# Fitting a nanobody to a Pseudoduganella DUF1311 protein

This site on a DUF1311 domain-containing protein from Pseudoduganella poses a mixed chemical problem. Long, charged arginines surround a small nonpolar patch, so a binder must cover hydrocarbon while leaving nearby charges paired or in water.

Target: MRMNAVSILLCTFHLSGLCSSAHLPRDVSAYVENAEACEHFGGEYDSELPFDQKREIENGIRKYCSAANRQLSMLRKKYRRDPAMLAVINRHANEAVTDYR

Starting nanobody: QVQLVEYGGGSVQAGGYLRLSCVASGSSISNYVVGWYRQAPGKERELVASIDSDDETDYADSVKGRFTISRDNAKNTVYLQMNSLKPEDTAVYYCAALFIDTSAPVYWGQGTQVTVSS

Predicted structure:
């Protein structure tokens, strides 16, 4: 789906116009940081990597993906009737976050 | 895609009332979470009222008992009835809609000015 001129206008609201994460509530911004770290480490994993490198990546996955997964369910409940905030929460709910067990 | 346009803003004396309309086109809003936000000069935008696809509603504490959100799916419109208006309600009012269960972006109207004079 392509963004249109309305999306540029959304960036000009203070929520999006100050380039976003500075205006997010602390609980949402903390989740976004964890979800981005989760995606980063999930994308780095390769079973052919050296043991120490795999261990570091696995530790990152465990730390950040588990945190983001717990935060996701809490934030969806808290912000269930706030369209703007729920959109931010859902945009960062990538497969590494949602599928973590 | 949905496009949103707000109507019904204007100037009113304190204690008065206004009804805002958020008219949608492009698709039905029956499966959207729709919110009214407002932003006064120098302040951050705040959620004022919202209605989900089950017609469950939430309100900011500052407007509870004075504002009522409702949806008319036949007219593809969400309303904000604003009663007992105060000067502190002066702001640009925006409607926003998010289709539940997708990662689609939130859709915003361009806003309508509400001015409440003493």
């Amino acid at each position: 789906m392509r963004m249109n001129a309305v999306s540029i206008l959304l960036c000009t609201f203070h929520l999006s116009g100050l380039c976003s994460s500075a205006h997010l509530p602390r609980d949402v911004s903390a989740y976004v940081e964890n979800a981005e770290a989760c995606e980063h480490f999930g994308g780095e994993y390769d079973s052919e990597l050296p043991f120490d490198q795999k261990r570091e990546i696995e530790n990152g996955i465990r730390k950040y993906c588990s945190a983001a997964n717990r935060q996701l369910s809490m934030l969806r409940k808290k912000y269930r009737r706030d369209p703007a905030m729920l959109a931010v929460i859902n945009r960062h709910a990538n497969e590494a976050v949602t599928d973590y067990r | 895609q949905v496009q949103l346009v707000e109507y019904g803003g204007g100037s009113v004396q304190a204690g008065g009332y206004l009804r805002l309309s958020c008219v949608a086109s492009g698709s039905s809003i029956s499966n959207y979470v729709v919110g009214w936000y407002r932003q006064a000069p120098g302040k951050e935008r705040e959620l004022v009222a919202s209605i989900d696809s089950d017609d469950e509603t939430d309100y900011a504490d500052s407007v509870k008992g004075r504002f009522t959100i409702s949806r008319d799916n036949a007219k593809n419109t969400v309303y904000l009835q604003m009663n007992s208006l105060k000067p502190e309600d002066t702001a640009v009012y925006y409607c926003a809609a998010l289709f539940i269960d997708t990662s689609a972006p939130v859709y915003w109207g361009q806003g309508t000015q509400v001015t409440v004079s003493s």

All structures and effects on binding here are computed judgments about a modelled interface, not measurements. Numbering is sequential along each chain and follows no antibody scheme.

At the start, the binder's CDR2 loop holds target Arg81 through salt bridges from Asp52 and Asp58 and a hydrogen bond from Ser50. Binder Val33, Tyr37, Leu98, Val106 and Trp108 cover the helical patch formed by target Pro83, Ala84, Leu86 and Ala87. All substitutions are in the binder, as are all residues not marked as the target's.

## Leu98 to Ile

The predicted effect on binding of isoleucine in place of Leu98 is favorable. This CDR3 residue still rests against target Pro83 and Leu86 and, as the pose shifts, also meets target Ala87. Branching nearer the backbone may suit the helix surface. Ile98 is carried forward.

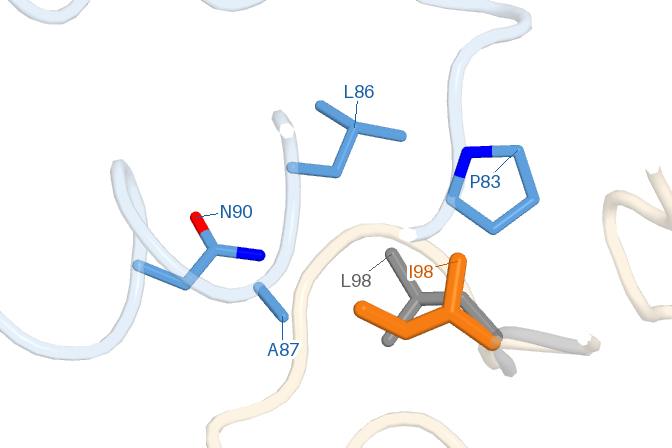
Isoleucine (orange) in place of Leu98 (gray), with target Pro83, Leu86, Ala87 and Asn90 (blue). Each close-up shows one of several predicted models, with close polar atoms joined by dashes; only those that persist from model to model count as bonds in the text.

## Glu56 to Arg, Asp101 to Ile, Thr102 to Tyr

The mutant with arginine in place of Glu56, isoleucine in place of Asp101 and tyrosine in place of Thr102 is likely to bind far less avidly than the best design so far. Beforehand, Glu56 grazes target Arg81, Asp101 has no steady partner, and Thr102 makes a backbone hydrogen bond to target Asn90. The mutant cannot be placed reliably, so its contacts are unknown.

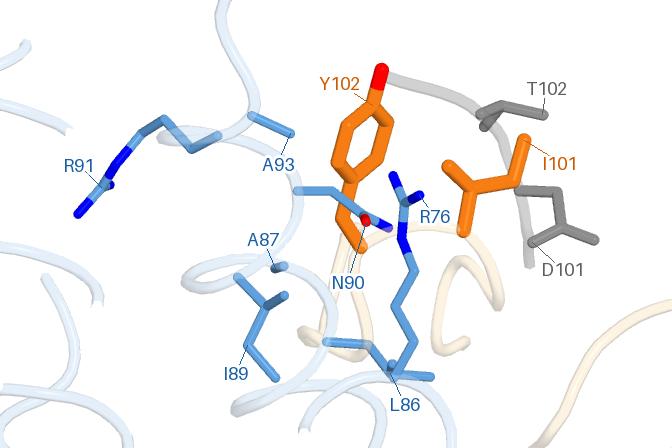
Ile101 and Tyr102 overlaid on the earlier pose, near target Arg76, Leu86 and Asn90.

## Asp101 to Ile

Given isoleucine in place of Asp101 alone, binding is expected to fall far short of the best design so far. No dependable complex emerges. Since Asp101 has no lasting target contact, its value here may lie in shaping CDR3 or keeping it solvated.

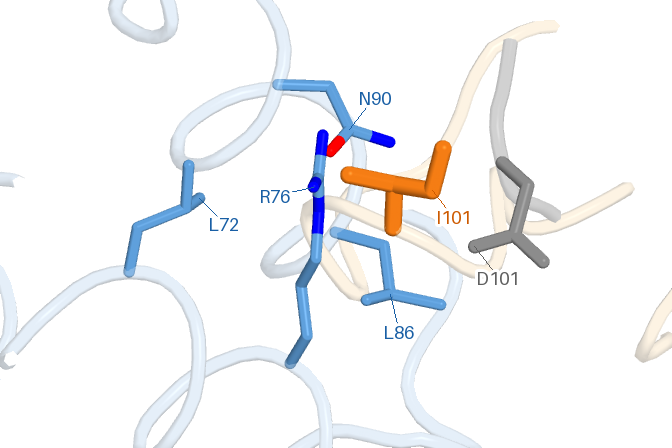
Ile101 overlaid near target Leu72, Arg76, Leu86 and Asn90.

## Asp55 to Gly, Asp101 to Ile, Thr102 to Tyr

Modelling glycine in place of Asp55, isoleucine in place of Asp101 and tyrosine in place of Thr102 suggests much poorer binding. Of the old residues, only Thr102 steadily engages the target, and the new arrangement is uncertain. Ile101, harmful alone, could account for the loss.

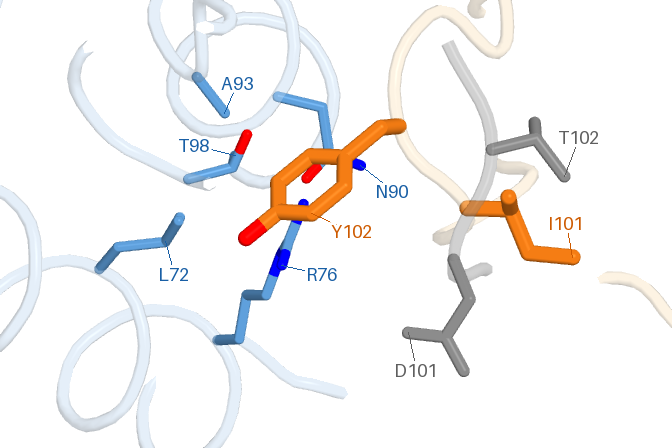
Ile101 and Tyr102 overlaid near target Leu72, Arg76 and Asn90.

## Ile98 to Ala, Ile100 to Leu, Thr102 to Leu

With alanine in place of Ile98 and leucine in place of both Ile100 and Thr102, the nanobody is predicted to become a much weaker binder. Both isoleucines lie against target Leu86 beforehand, whereas the mutant finds no convincing position. Alanine may leave the nonpolar patch uncovered, though its effect is not isolated.

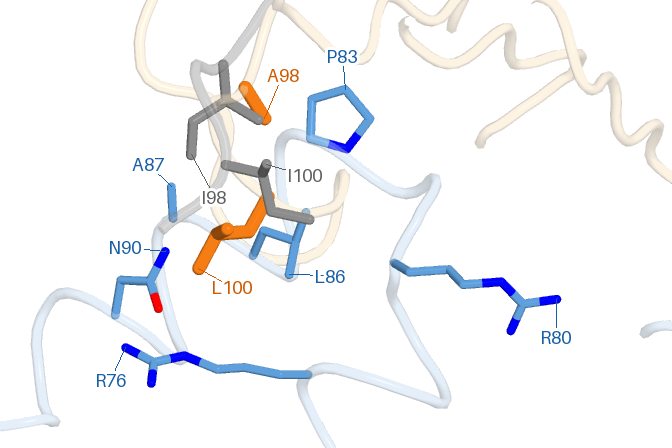
Ala98 and Leu100 overlaid near target Pro83, Leu86 and Ala87.

## Val34 to Leu

Relative to the best design so far, leucine in place of Val34 weakens the predicted interaction. Either CDR1 side chain only brushes target Pro83, so the contacts do not explain the loss.

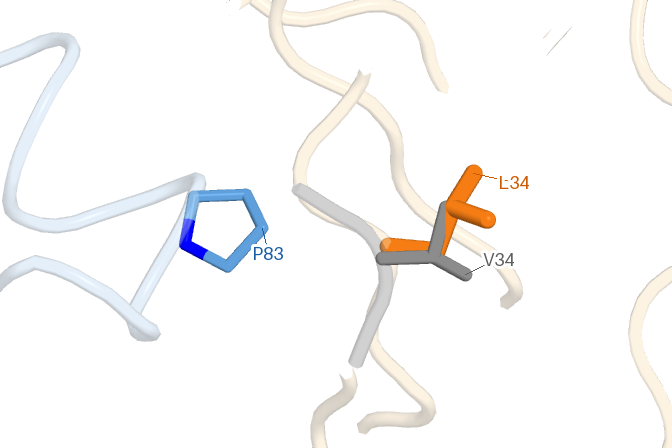
Leucine in place of Val34, with target Pro83.

## Glu56 to Arg, Thr102 to Asn, Pro105 to Glu

The computed effect of arginine in place of Glu56, asparagine in place of Thr102 and glutamate in place of Pro105 is favorable. Asn102 keeps the backbone hydrogen bond to target Asn90 and reaches target Arg76. Residue 56 remains marginal, and residue 105 has no steady partner.

Nearby, Ser103 gains a backbone hydrogen bond to target Asn90, and Ala104 settles against target Asn90 and Arg91. Removing proline may free CDR3 to follow the helix, but no single substitution can be credited. All three are kept.

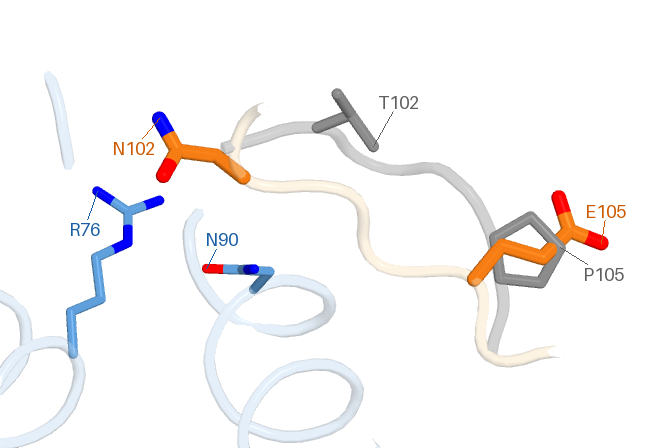
Asn102 and Glu105 with the old residues overlaid, and target Arg76 and Asn90.

## Asp55 to Gly, Ile98 to Val, Asp101 to Ile

A mutant with glycine in place of Asp55, valine in place of Ile98 and isoleucine in place of Asp101 is likely to bind much less avidly. Residue 55 stays disengaged, and Ile101 gains target Arg80 and Asn90, but the shorter Val98 loses target Leu86 and Ala87. Tyr37, Asp58 and Asn102 also lose packing, and these losses plausibly outweigh the gain.

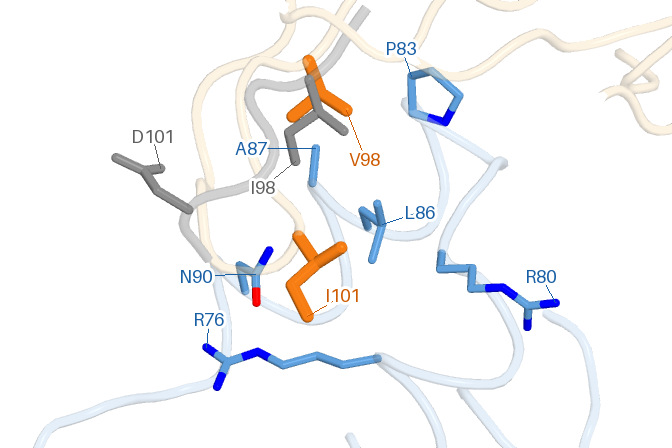
Val98 and Ile101 with target Arg80, Pro83, Leu86, Ala87 and Asn90.

## Asp101 to Ile, beside Asn102

Given isoleucine in place of Asp101 in the revised loop, the mutant is expected to trail the best design so far by a wide margin. Again the aspartate has no steady partner, yet replacing it leaves the pose unresolved, which suggests an indirect role.

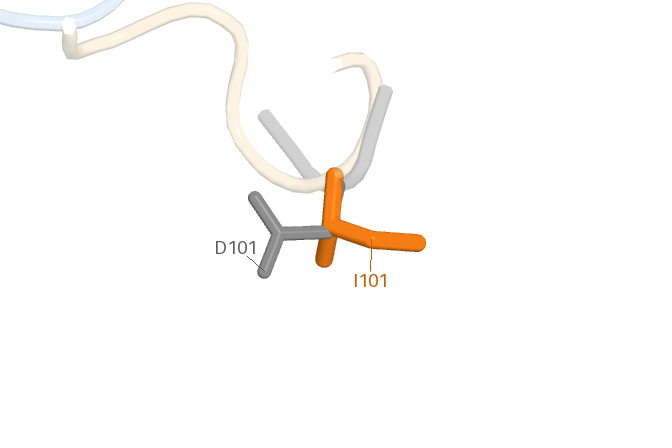
Isoleucine overlaid on Asp101, with no target residue close enough to draw.

## Gly35 to Asp, Asp58 to Pro, Asn102 to Tyr

Modelling aspartate in place of Gly35, proline in place of Asp58 and tyrosine in place of Asn102 suggests far poorer binding. No trustworthy pose results. Proline cannot supply Asp58's salt bridge to target Arg81, Asp35 would put charge near target Pro83, and tyrosine may disturb contacts with target Arg76 and Asn90. Any of these could contribute.

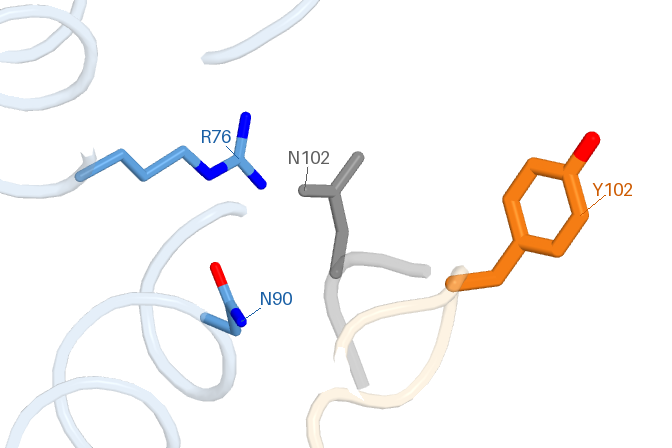
Tyr102 overlaid near target Arg76 and Asn90.

## Ser50 to Thr, Asn102 to Asp, Ala104 to Leu

With threonine in place of Ser50, aspartate in place of Asn102 and leucine in place of Ala104, predicted binding becomes far weaker. The old residues meet target Arg81, Arg76 and Arg91, respectively, while the mutant's placement is uncertain. Crowding at the Ser50 hydrogen bond is one possible cause.

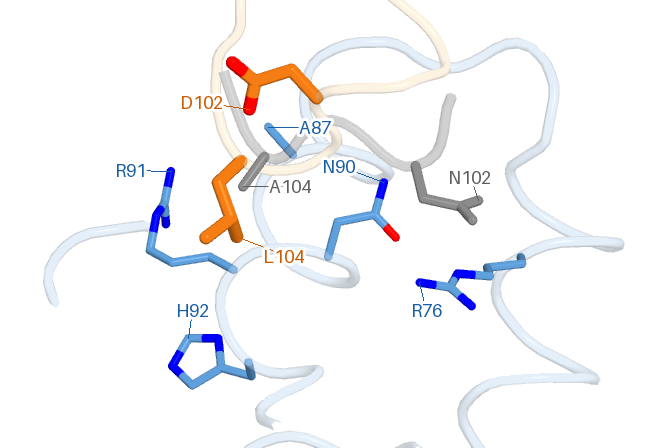
Asp102 and Leu104 overlaid near target Arg76, Asn90 and Arg91.

## Ile100 to Ser

Compared with the best design so far, serine in place of Ile100 strengthens the modelled interaction. Ile100 by now has no steady target contact, and serine only skims target Leu86. Neighboring Asp101, however, gains backbone hydrogen bonds to target Arg76 and Asn90, while Tyr37 and Asn102 give up some packing. A small polar residue may let the loop settle closer. Ser100 is kept.

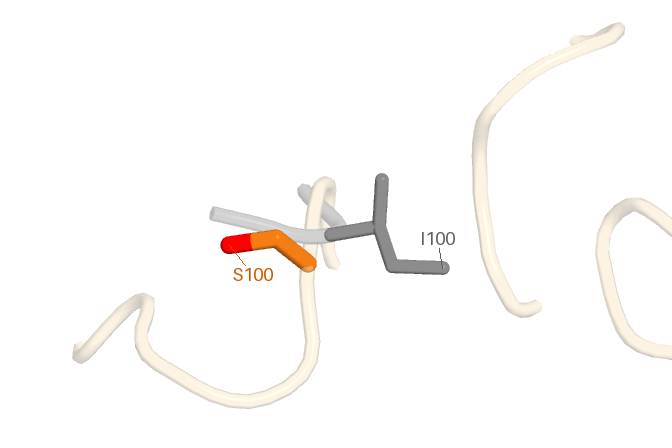
Serine in place of Ile100, with no target residue close enough to draw.

## Phe99 to Lys, Asp101 to Ile, Asn102 to Phe

The predicted effect of lysine in place of Phe99, isoleucine in place of Asp101 and phenylalanine in place of Asn102 is favorable. Residue 99 has no steady contact either way. Ile101 retains target Leu86 and the backbone bond to target Asn90, loses the bond to target Arg76, and adds packing against target Arg80. Phe102 lies against target Arg76, which Asn102 only grazes, and aromatic rings generally pair well with arginine.

Ile101 therefore seems to depend on its neighbors, though which of Lys99, Ser100 and Phe102 matters is unresolved. All three substitutions are carried forward.

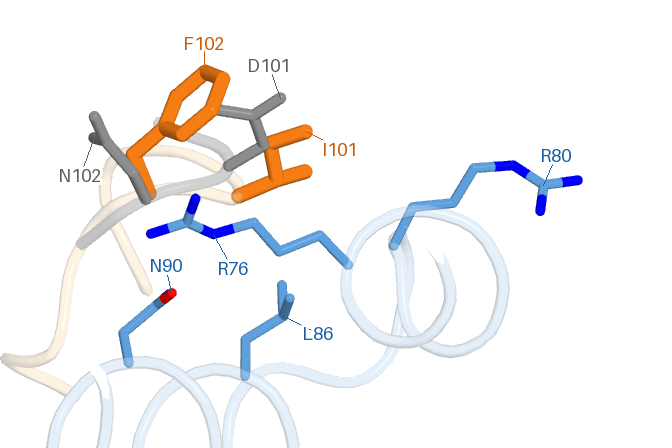
Ile101 and Phe102 with target Arg76, Arg80, Leu86 and Asn90.

## Thr57 to Ser

The mutant with serine in place of Thr57 is likely to bind about as well as the best design so far. Both CDR2 residues scarcely reach target Arg81, so the methyl group seems dispensable. Thr57 stays.

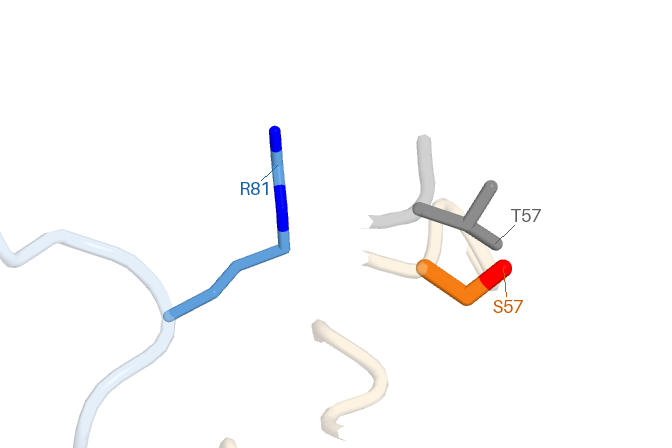
Serine in place of Thr57, with target Arg81.

## Arg56 to Leu, Phe102 to His, Ala104 to Tyr

Given leucine in place of Arg56, histidine in place of Phe102 and tyrosine in place of Ala104, binding is expected to fall far short. Leu56 loses a faint contact with target Arg81, His102 leaves target Arg76, and Tyr104 adds target Ala87. The pose shifts, Arg45 takes over Glu44's hydrogen bond to target His23, and Val33 and Ser50 lose interactions with target Arg81. The bulky tyrosine may be levering the binder aside.

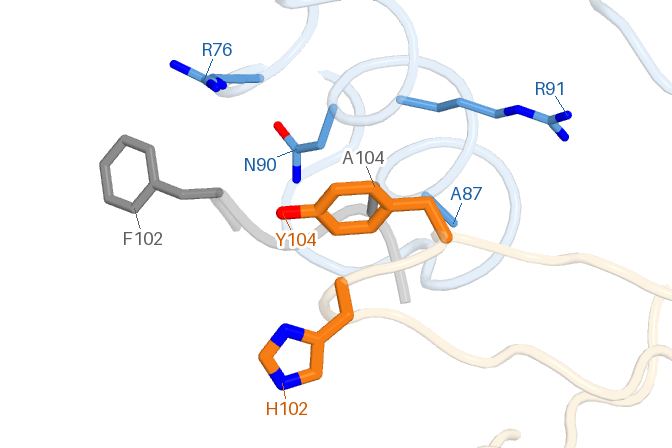
His102 and Tyr104 with target Arg76, Ala87, Asn90 and Arg91.

## Ala96 to Met

Modelling methionine in place of Ala96 suggests much poorer binding. At the base of CDR3, alanine hardly reaches target Pro83, whereas methionine presses against target Pro83 and Ala84. Val106 and Trp108 lose those same partners, so the longer side chain apparently displaces existing packing.

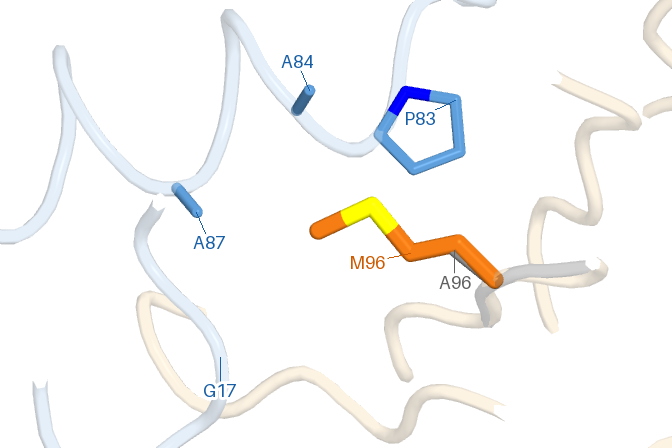
Met96 with the old alanine overlaid, near target Pro83, Ala84 and Ala87.

## Ile98 to Glu, Ser100 to Leu, Val106 to Leu

With glutamate in place of Ile98 and leucine in place of both Ser100 and Val106, the nanobody is predicted to become a far weaker binder. Ile98 and Val106 cover target Pro83 and Ala87 beforehand, and the mutant has no reliable pose. Burying a charge there is probably costly, and the larger leucines may add strain.

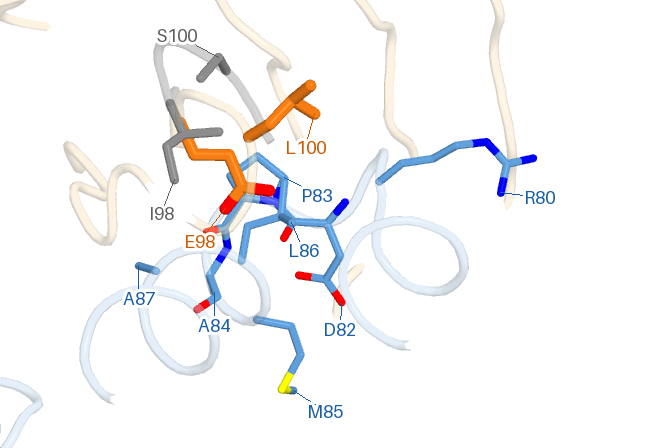
Glu98 and Leu100 overlaid near target Pro83, Leu86 and Ala87.

## The final design and what the target wants

The overall best design carries Arg56, Ile98, Lys99, Ser100, Ile101, Phe102 and Glu105. It is predicted to bind far better than the start, through a confidently modelled interface.

Final nanobody: QVQLVEYGGGSVQAGGYLRLSCVASGSSISNYVVGWYRQAPGKERELVASIDSDDRTDYADSVKGRFTISRDNAKNTVYLQMNSLKPEDTAVYYCAAIKSIFSAEVYWGQGTQVTVSS

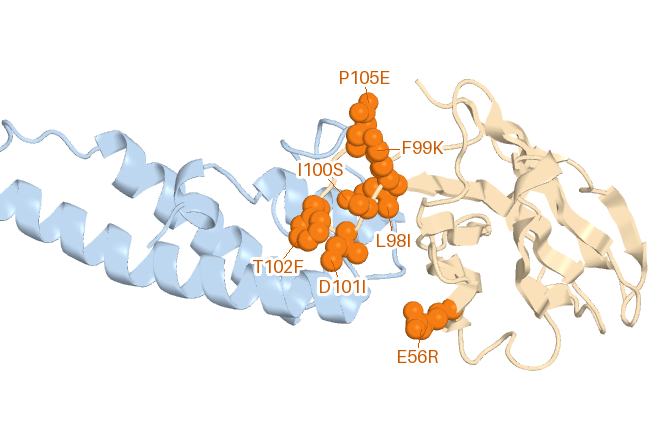
The final complex, with the target pale blue, the binder pale orange and substituted side chains as orange spheres.

The predictions favor keeping acidic Asp52 and Asp58 and small, polar Ser50 around target Arg81, along with hydrogen bonds from framework Tyr37 and Glu44 to target Asp82 and His23. The nonpolar patch is best covered by closely fitting hydrophobic residues: Val33, Ile98, Val106 and Trp108. In CDR3, they favor serine at 100, backbone hydrogen bonds to target Asn90, and Ile101 with aromatic Phe102 against target Arg80 and Arg76, in the company of Lys99.

They disfavor methionine at 96, leucine at 34 and Ile101 introduced alone beside Ile100. Combined substitutions also caution, less directly, against shrinking or charging residue 98, enlarging residue 104 and removing Asp58.